A nanobody against a bacterial ABM domain protein

The surface covered by the nanobody lay where the target's helices meet its strands, with a hydrophobic hollow beside an exposed stretch of backbone and several charged side chains. No binding was measured; every structure and effect described here came from a prediction model.

Target, an ABM domain-containing protein: MYGLIGRMLSVDGQRDALLDLLLEGTGEMPGCVSYIVARDPKDPNGIWITEVWETQAHHMASLKLPAVQTTIAKARPIIAGFAERFETEPVLRS

Starting nanobody: DVQLQASGGGSVQAGGSLRLSCVASQNIIPNATMGWYRQVPGSQRERVALINVRRTKYAGSVEGRFTISRDNAKNSIYLQMNNLKPEDSAVYYCRAHFFAPYWGQGTQVTVSS

Co-folded model of the target and the binder:
Amino acid sequence: MYGLIGRMLSVDGQRDALLDLLLEGTGEMPGCVSYIVARDPKDPNGIWITEVWETQAHHMASLKLPAVQTTIAKARPIIAGFAERFETEPVLRS
Amino acid sequence: DVQLQASGGGSVQAGGSLRLSCVASQNIIPNATMGWYRQVPGSQRERVALINVRRTKYAGSVEGRFTISRDNAKNSIYLQMNNLKPEDSAVYYCRAHFFAPYWGQGTQVTVSS
């Protein structure tokens, strides 16, 4: 299992638009166990993304998927940056 | 994939200046979080400076002496290093974070007393 906990920043006023794009583009990704986007309650431009993948290679491959690439292209002009990024080893309930 | 090429390192006496450059292979610099890191042998890489759309941030040890900037037309970021000290000697790396992290090759900075 390969986990990521990250915080993405939107351009001012564009957080909900960025959330909508992320939810549209991440519905079907091979090896994705969980993909959760959340508003950061302490930063009106902050989005927390919590991901669980079968392997790190599945995560890296997901960035090349056509649907994900389309989403990245649409999102790019409203992304202000990327902040925290933590790699984790998820332990799932049996 | 994003490739980064860092340059501009060299030898300088204490009190001197250097400017590092980093060129990205793709047009991501306007919307990525870009940064400069440094490493001395036997230590972890230390974050020196960050830049994104909203702000810059600096390590306390370099604040007031170093300036990160970007030139979106040239797909480049820079680190202007003034009033250099021997403790600034390290290999300097640029980093781009755009959905995943990408690292450049290091450029050596050596500051002699």
């Amino acid at each position: 299992m390969y986990g990521l906990i990250g915080r993405m920043l939107s351009v001012d006023g564009q957080r909900d638009a960025l959330l909508d794009l992320l939810l549209e583009g991440t519905g079907e990704m091979p090896g994705c166990v969980s993909y959760i986007v959340a508003r950061d309650p302490k930063d009106p431009n902050g989005i927390w993304i919590t991901e669980v993948w079968e392997t790190q290679a599945h995560h890296m491959a997901s960035l090349k998927l056509p649907a994900v690439q389309t989403t990245i292209a649409k999102a790019r002009p409203i992304i202000a940056g990327f902040a925290e990024r933590f790699e984790t080893e998820p332990v799932l309930r049996s | 994939d994003v490739q980064l090429q860092a340059s501009g390192g060299g030898s300088v006496q204490a009190g001197g200046s250097l400017r590092l450059s980093c060129v990205a292979s793709q047009n991501i610099i306007p919307n990525a979080t870009m940064g400069w890191y440094r490493q001395v042998p036997g230590s972890q890489r230390e974050r020196v400076a960050l830049i994104n759309v909203r702000r810059t941030k600096y390590a306390g040890s370099v604040e007031g002496r170093f300036t990160i900037s970007r030139d979106n037309a040239k797909n480049s970021i820079y680190l202007q290093m003034n009033n250099l000290k021997p403790e600034d000697s390290a290999v300097y790396y640029c980093r781009a974070h755009f959905f995943a992290p990408y690292w450049g090759q290091g450029t050596q900075v050596t500051v002699s007393s």

Numbering is sequential along each chain, not by an antibody scheme. Mutations were always in the binder, and the partners they touched belong to the target. Each trial was compared with the incumbent, the best design up to then.

The first trial made F99W in CDR3, where Phe99 sat against the target's Met8, Ile72, Ile79 and Phe82. The model suggested that this greatly hindered recognition. Trp99 kept those partners and added Leu22 and Leu63, so the contacts did not explain the loss.

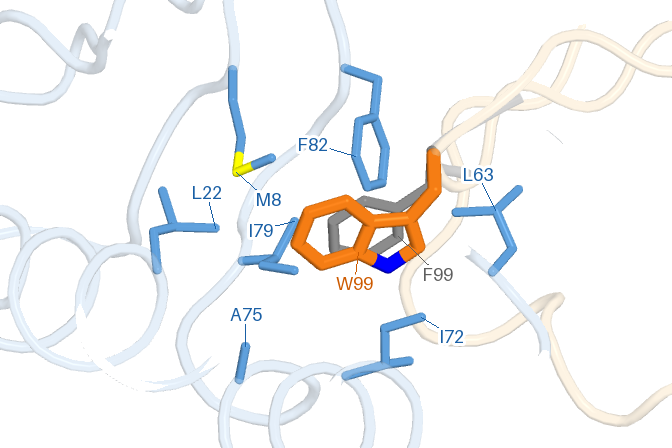
F99W near target Met8, Leu22, Leu63 and Phe82, with the old side chain gray, the new one orange and target residues blue. In every panel, a dashed line is a polar contact in that particular model; the description keeps to bonds found in a majority of the models.

Next came T33R, V53P and F98G. In CDR1, Thr33 had hydrogen-bonded to the target's Phe82 backbone; in CDR2, Val53 had paired backbones with Ala80; and Phe98 had rested on Ile72, Arg76 and Phe82. Predicted binding shifted very unfavorably, with no reliable placement of the binder. Proline has no amide hydrogen and glycine no side chain to bury, so either could have contributed.

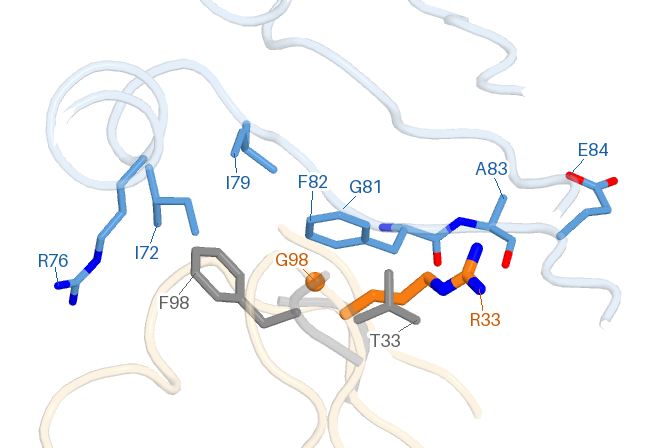
T33R and F98G laid onto the earlier pose, near target Ile72, Arg76 and Phe82.

The third trial combined N31L, A32T and F98Y. Asn31 had hydrogen-bonded to the backbone of the target's Arg76 and Ile79, Ala32 had grazed Gly81, and Phe98 lay as before. Computed affinity held about steady, and the incumbent stayed. In a shifted pose, Leu31 paired backbones with Phe82, Thr32 brushed that residue and Tyr98 hydrogen-bonded to Arg76. New salt bridges to the target's Glu84 and Glu87 may have offset the lost pairing with Ala80.

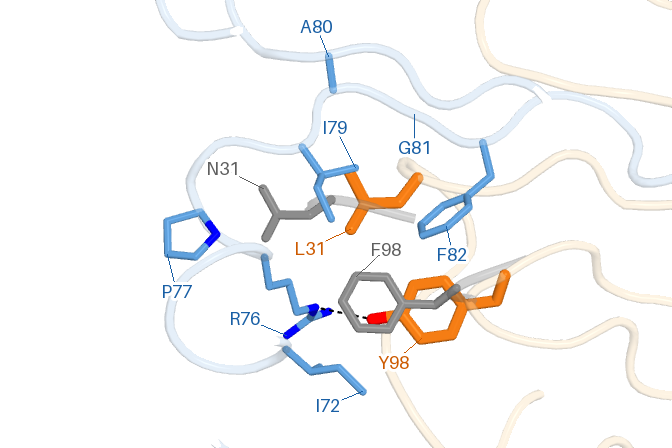
N31L and F98Y near target Arg76, Ile79 and Phe82.

A32N, R54H and H97E followed. Ala32 had lain by the target's Gly81, Arg54 had formed a salt bridge with Asp43, and His97 had leaned on Phe82 and Arg85. The model indicated severely hindered recognition and gave no dependable pose. Losing the salt bridge was one possible cause, though it was not isolated.

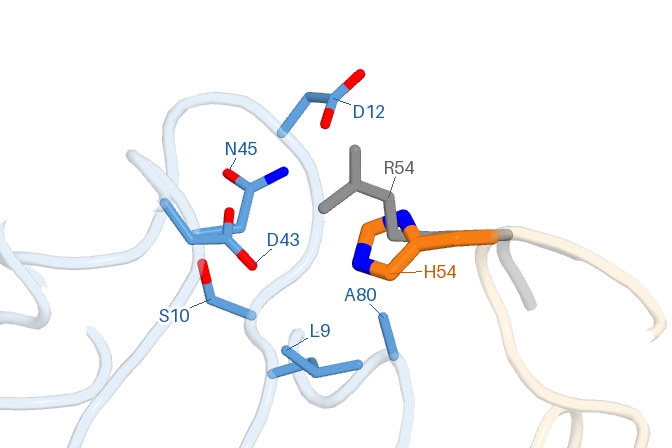
R54H laid onto the earlier pose, near target Leu9, Asp43 and Ala80.

The fifth trial made P30S, N31I and T33R. Pro30 had no lasting partner, while Asn31 and Thr33 held the target's backbone at Arg76, Ile79 and Phe82. Modelled binding shifted unfavorably. Ser30 skimmed Ala80, Ile31 paired backbones with Phe82, and Arg33 reached Ala83 and Arg85. The pose moved, bringing the binder's Arg54 near the target's Arg7, where repulsion may have contributed.

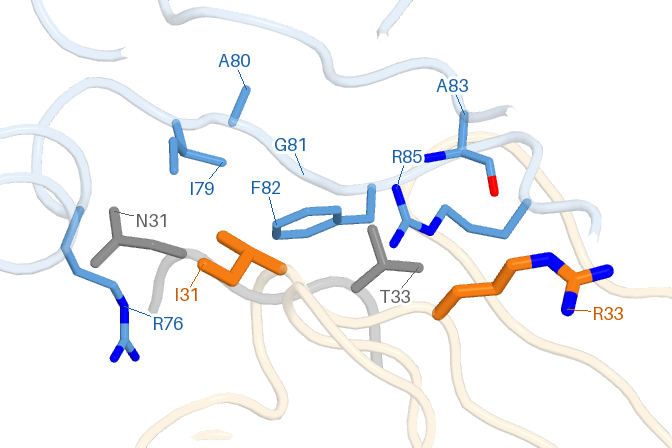
N31I and T33R near target Ile79, Phe82, Ala83 and Arg85.

T33N then replaced only the threonine that bonded to and lay against the target's Phe82. Predicted affinity went down sharply. Asn33 bonded to the Ala83 backbone and touched Arg85, while the binder's Asn31 traded its bonds to Arg76 and Ile79 for Ala80 and Phe82. That rearrangement apparently suited this version of CDR1 poorly.

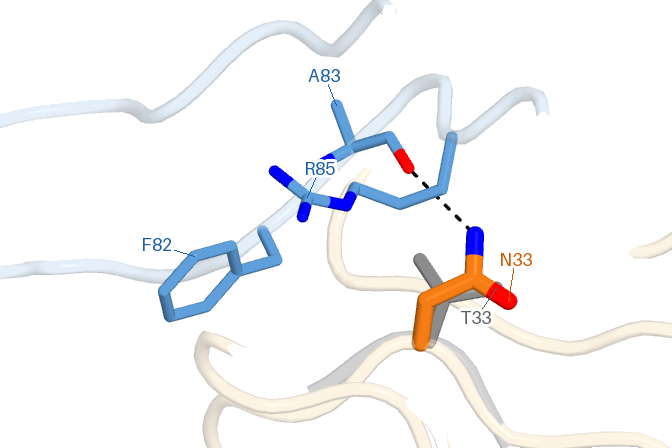
T33N near target Phe82, Ala83 and Arg85, with the old binder laid onto the new pose.

The seventh trial brought together N31I, R55E and F99W. Asn31 had held the target's Arg76 and Ile79, Arg55 had no regular contact, and Phe99 occupied the hollow. The model suggested enhanced recognition, and all three were carried forward. In a shifted pose, Ile31 lay on Arg76, Gly81 and Phe82 and paired backbones with Phe82. Trp99 again reached Leu22 and Leu63, now also bonding through its backbone to His59. Glu55 sat near the like-charged Glu84, hardly an obvious help. Since tryptophan alone had fared badly, its value probably depended on the accompanying changes.

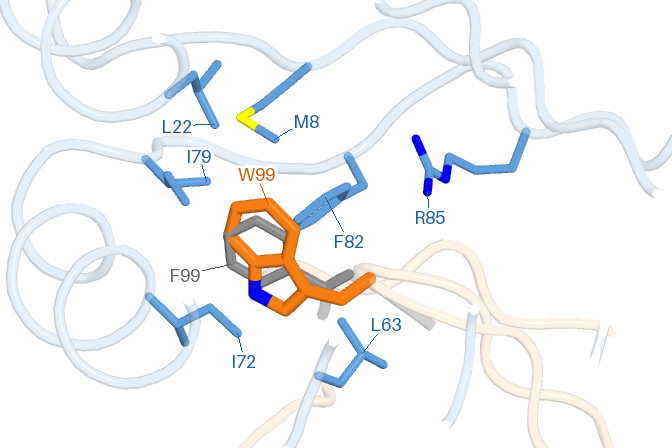
F99W near target Met8, Leu22, Leu63, Ile72 and Phe82.

N52R, V53D and Y102H altered residues resting on the target's Ala83, Gly81 and Met60, respectively. Placed in the incumbent, they shifted predicted binding very unfavorably. Arg52 touched Leu9 but approached Arg7, Asp53 only grazed Ala80, and His102 had no stable partner. The pose moved and the binder's Ile31 lost its pairing with Phe82, plausibly a substantial part of the cost.

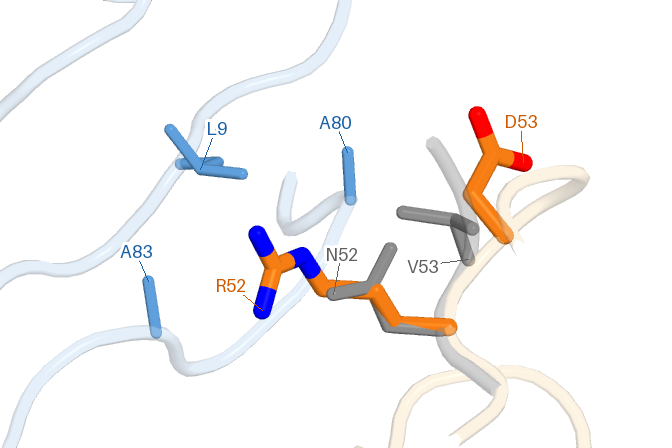
N52R and V53D near target Leu9, Ala80 and Ala83, with the old binder laid onto the new pose.

The ninth trial made T33N, V53Y and F98Y. Thr33 had bonded to the backbone of the target's Phe82 and Ala83, Val53 had touched Gly81, and Phe98 had lain on Phe82 with a backbone bond to Arg85. Computed affinity went up, and this became the incumbent. Asn33 rested on Ala83, Tyr98 kept its predecessor's contacts, and Tyr53 spread across Leu9, Ala80 and Gly81. The binder's Arg47 gained a salt bridge to Glu84. A ring plausibly suited the flat patch at Gly81, but no mutation could be credited separately.

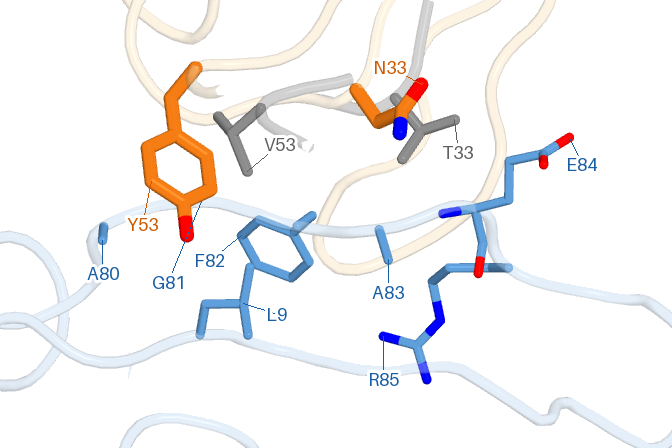
V53Y and T33N near target Leu9, Ala80, Gly81 and Ala83.

Y98E then removed the ring lying on the target's Phe82. The model suggested that this strongly hindered recognition. Glu98 still touched Phe82 and gained a salt bridge to Arg76, while the binder's Arg47 lost its bridge to Glu84. A carboxylate was probably a poor substitute for a ring against this greasy surface.

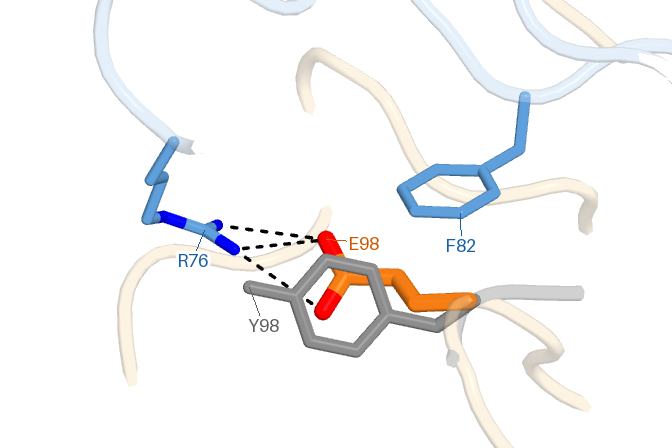
Y98E near target Arg76 and Phe82.

The eleventh trial combined A32F, R54S and Y98W. Ala32 had brushed the target's Phe82, Arg54 had paired with Asp43, and Tyr98 had covered Phe82. Modelled binding shifted very unfavorably, and no trustworthy complex emerged. Crowding by the larger rings or loss of the salt bridge might have been responsible.

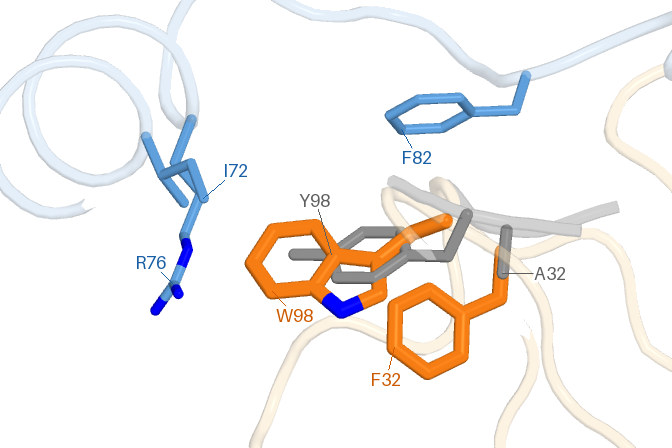
Y98W and A32F near target Ile72, Arg76 and Phe82.

Y53W enlarged the ring spanning the target's Leu9, Ala80 and Gly81. Predicted affinity held roughly steady, so tyrosine stayed. Trp53 kept those partners and added Phe82, suggesting that the patch accepted either ring.

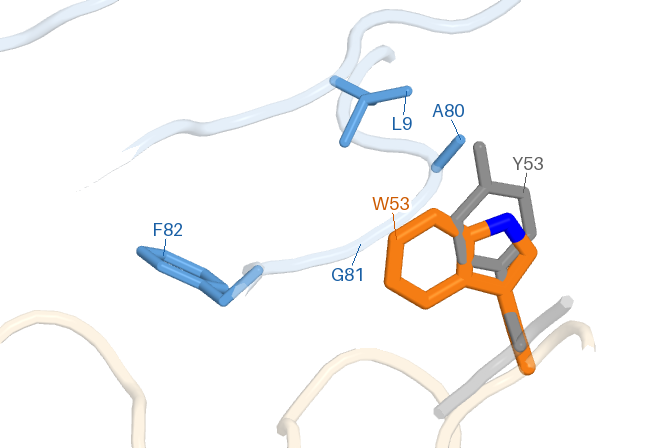
Y53W near target Leu9, Ala80, Gly81 and Phe82.

I28E, I31E and R54L came next. Ile28 had skimmed the target's Arg76, Ile31 had lain along Arg76, Ile79, Ala80 and Phe82, and Arg54 had bridged to Asp43. The model indicated hindered recognition. Glu28 contacted Arg76, Glu31 kept the backbone pairing but otherwise rested only on Gly81, and Leu54 settled on Leu9 and Ala83. Reduced hydrophobic cover and the missing salt bridge were both plausible costs.

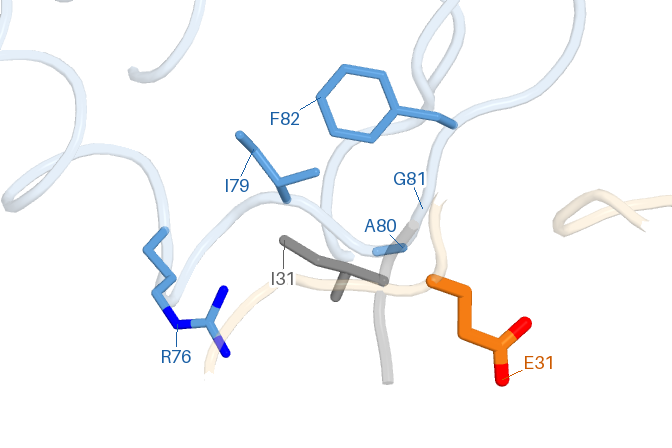
I31E near target Arg76, Ile79, Gly81 and Phe82.

H97D changed a histidine that touched the target's Glu84 and Arg85 and bonded to the Arg85 backbone. It shifted predicted binding favorably and was kept. Asp97 made the same contacts, while the binder's Arg95 gained a bond to that backbone and Asn33 reached Glu84. A short acid may have suited the space between these arginines, though no salt bridge to Arg85 was evident.

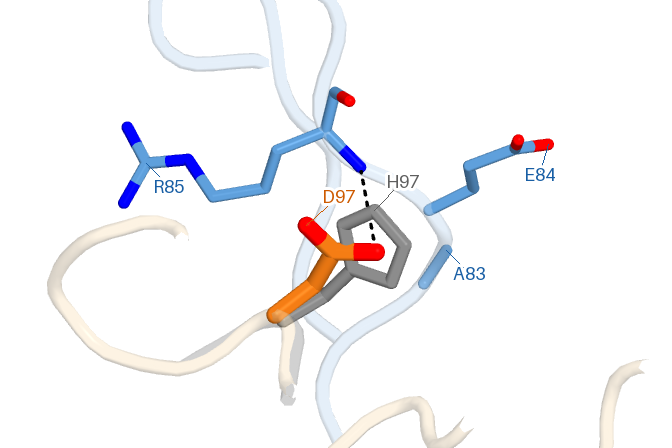
H97D near target Ala83, Glu84 and Arg85.

W99Y shrank the ring that filled the target's hollow from Met8 and Leu22 to Ile79 and Phe82. Computed affinity stayed about level, and tryptophan remained. Tyr99 gave up Leu22, Ala75 and Ile79 and bonded through its backbone to His59, while the binder's Asp97 and Tyr98 lost hydrogen bonds. The contacts did not explain why this cost so little.

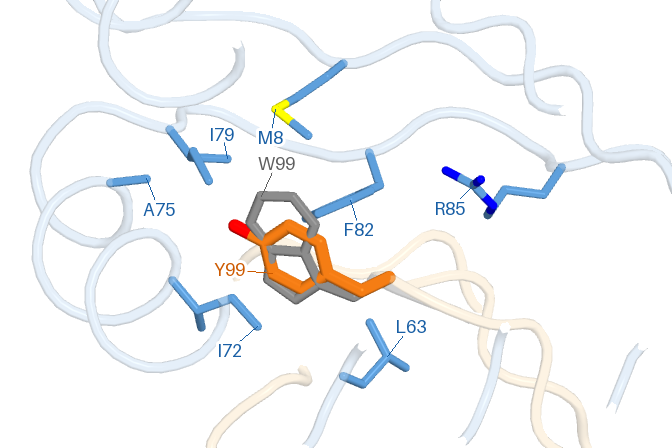
W99Y near target Met8, Leu63, Ile72 and Phe82.

L50I altered a residue that only grazed the target's Glu84. The model suggested essentially no effect on recognition, and leucine stayed. Ile50 was equally peripheral, which probably made the swap unimportant.

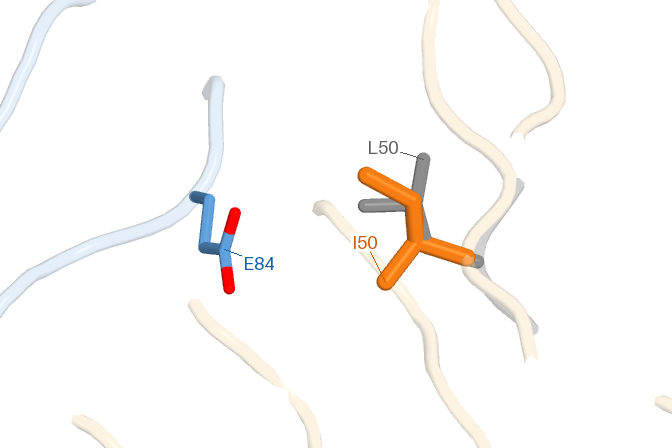
L50I near target Glu84.

The best design was the one reached with H97D, which also carried N31I, T33N, V53Y, R55E, F98Y and F99W. It was predicted to bind far better than the start, with a confidently modelled interface.

Final nanobody: DVQLQASGGGSVQAGGSLRLSCVASQNIIPIANMGWYRQVPGSQRERVALINYRETKYAGSVEGRFTISRDNAKNSIYLQMNNLKPEDSAVYYCRADYWAPYWGQGTQVTVSS

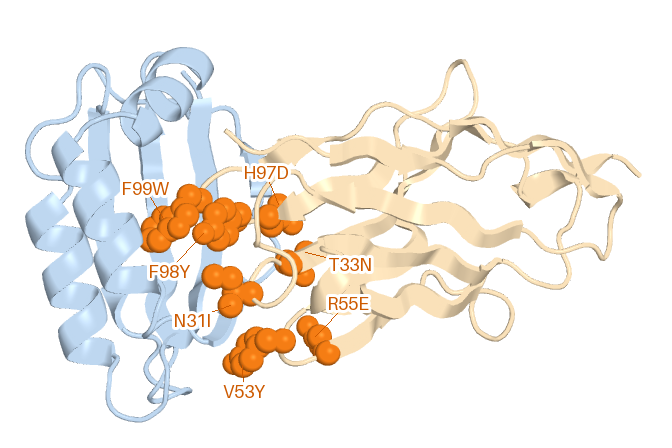
The final complex, with the target pale blue, the binder pale orange and side chains that differ from the start as orange spheres.

Overall, the predictions favored an aromatic ring at binder position 99, tryptophan or tyrosine in the later designs, in the hollow lined by the target's Met8, Leu63, Ile72 and Phe82. They favored tyrosine or phenylalanine at 98 against Phe82, and tyrosine or tryptophan at 53 over Leu9, Ala80 and Gly81. Isoleucine at 31 suited the best pose, with its backbone paired to Phe82. Around this core they favored aspartate at 97 beside the target's Arg85, with the binder's Arg47, Arg54 and Arg95 meeting Glu84, Asp43 and Glu87. They argued against glutamate at 98 and, less firmly because other mutations came along, against arginine at 33 or 52 and replacing Arg54. Trp99 and Asn33 were favored only in combination with other changes, so neither should be assumed to help alone.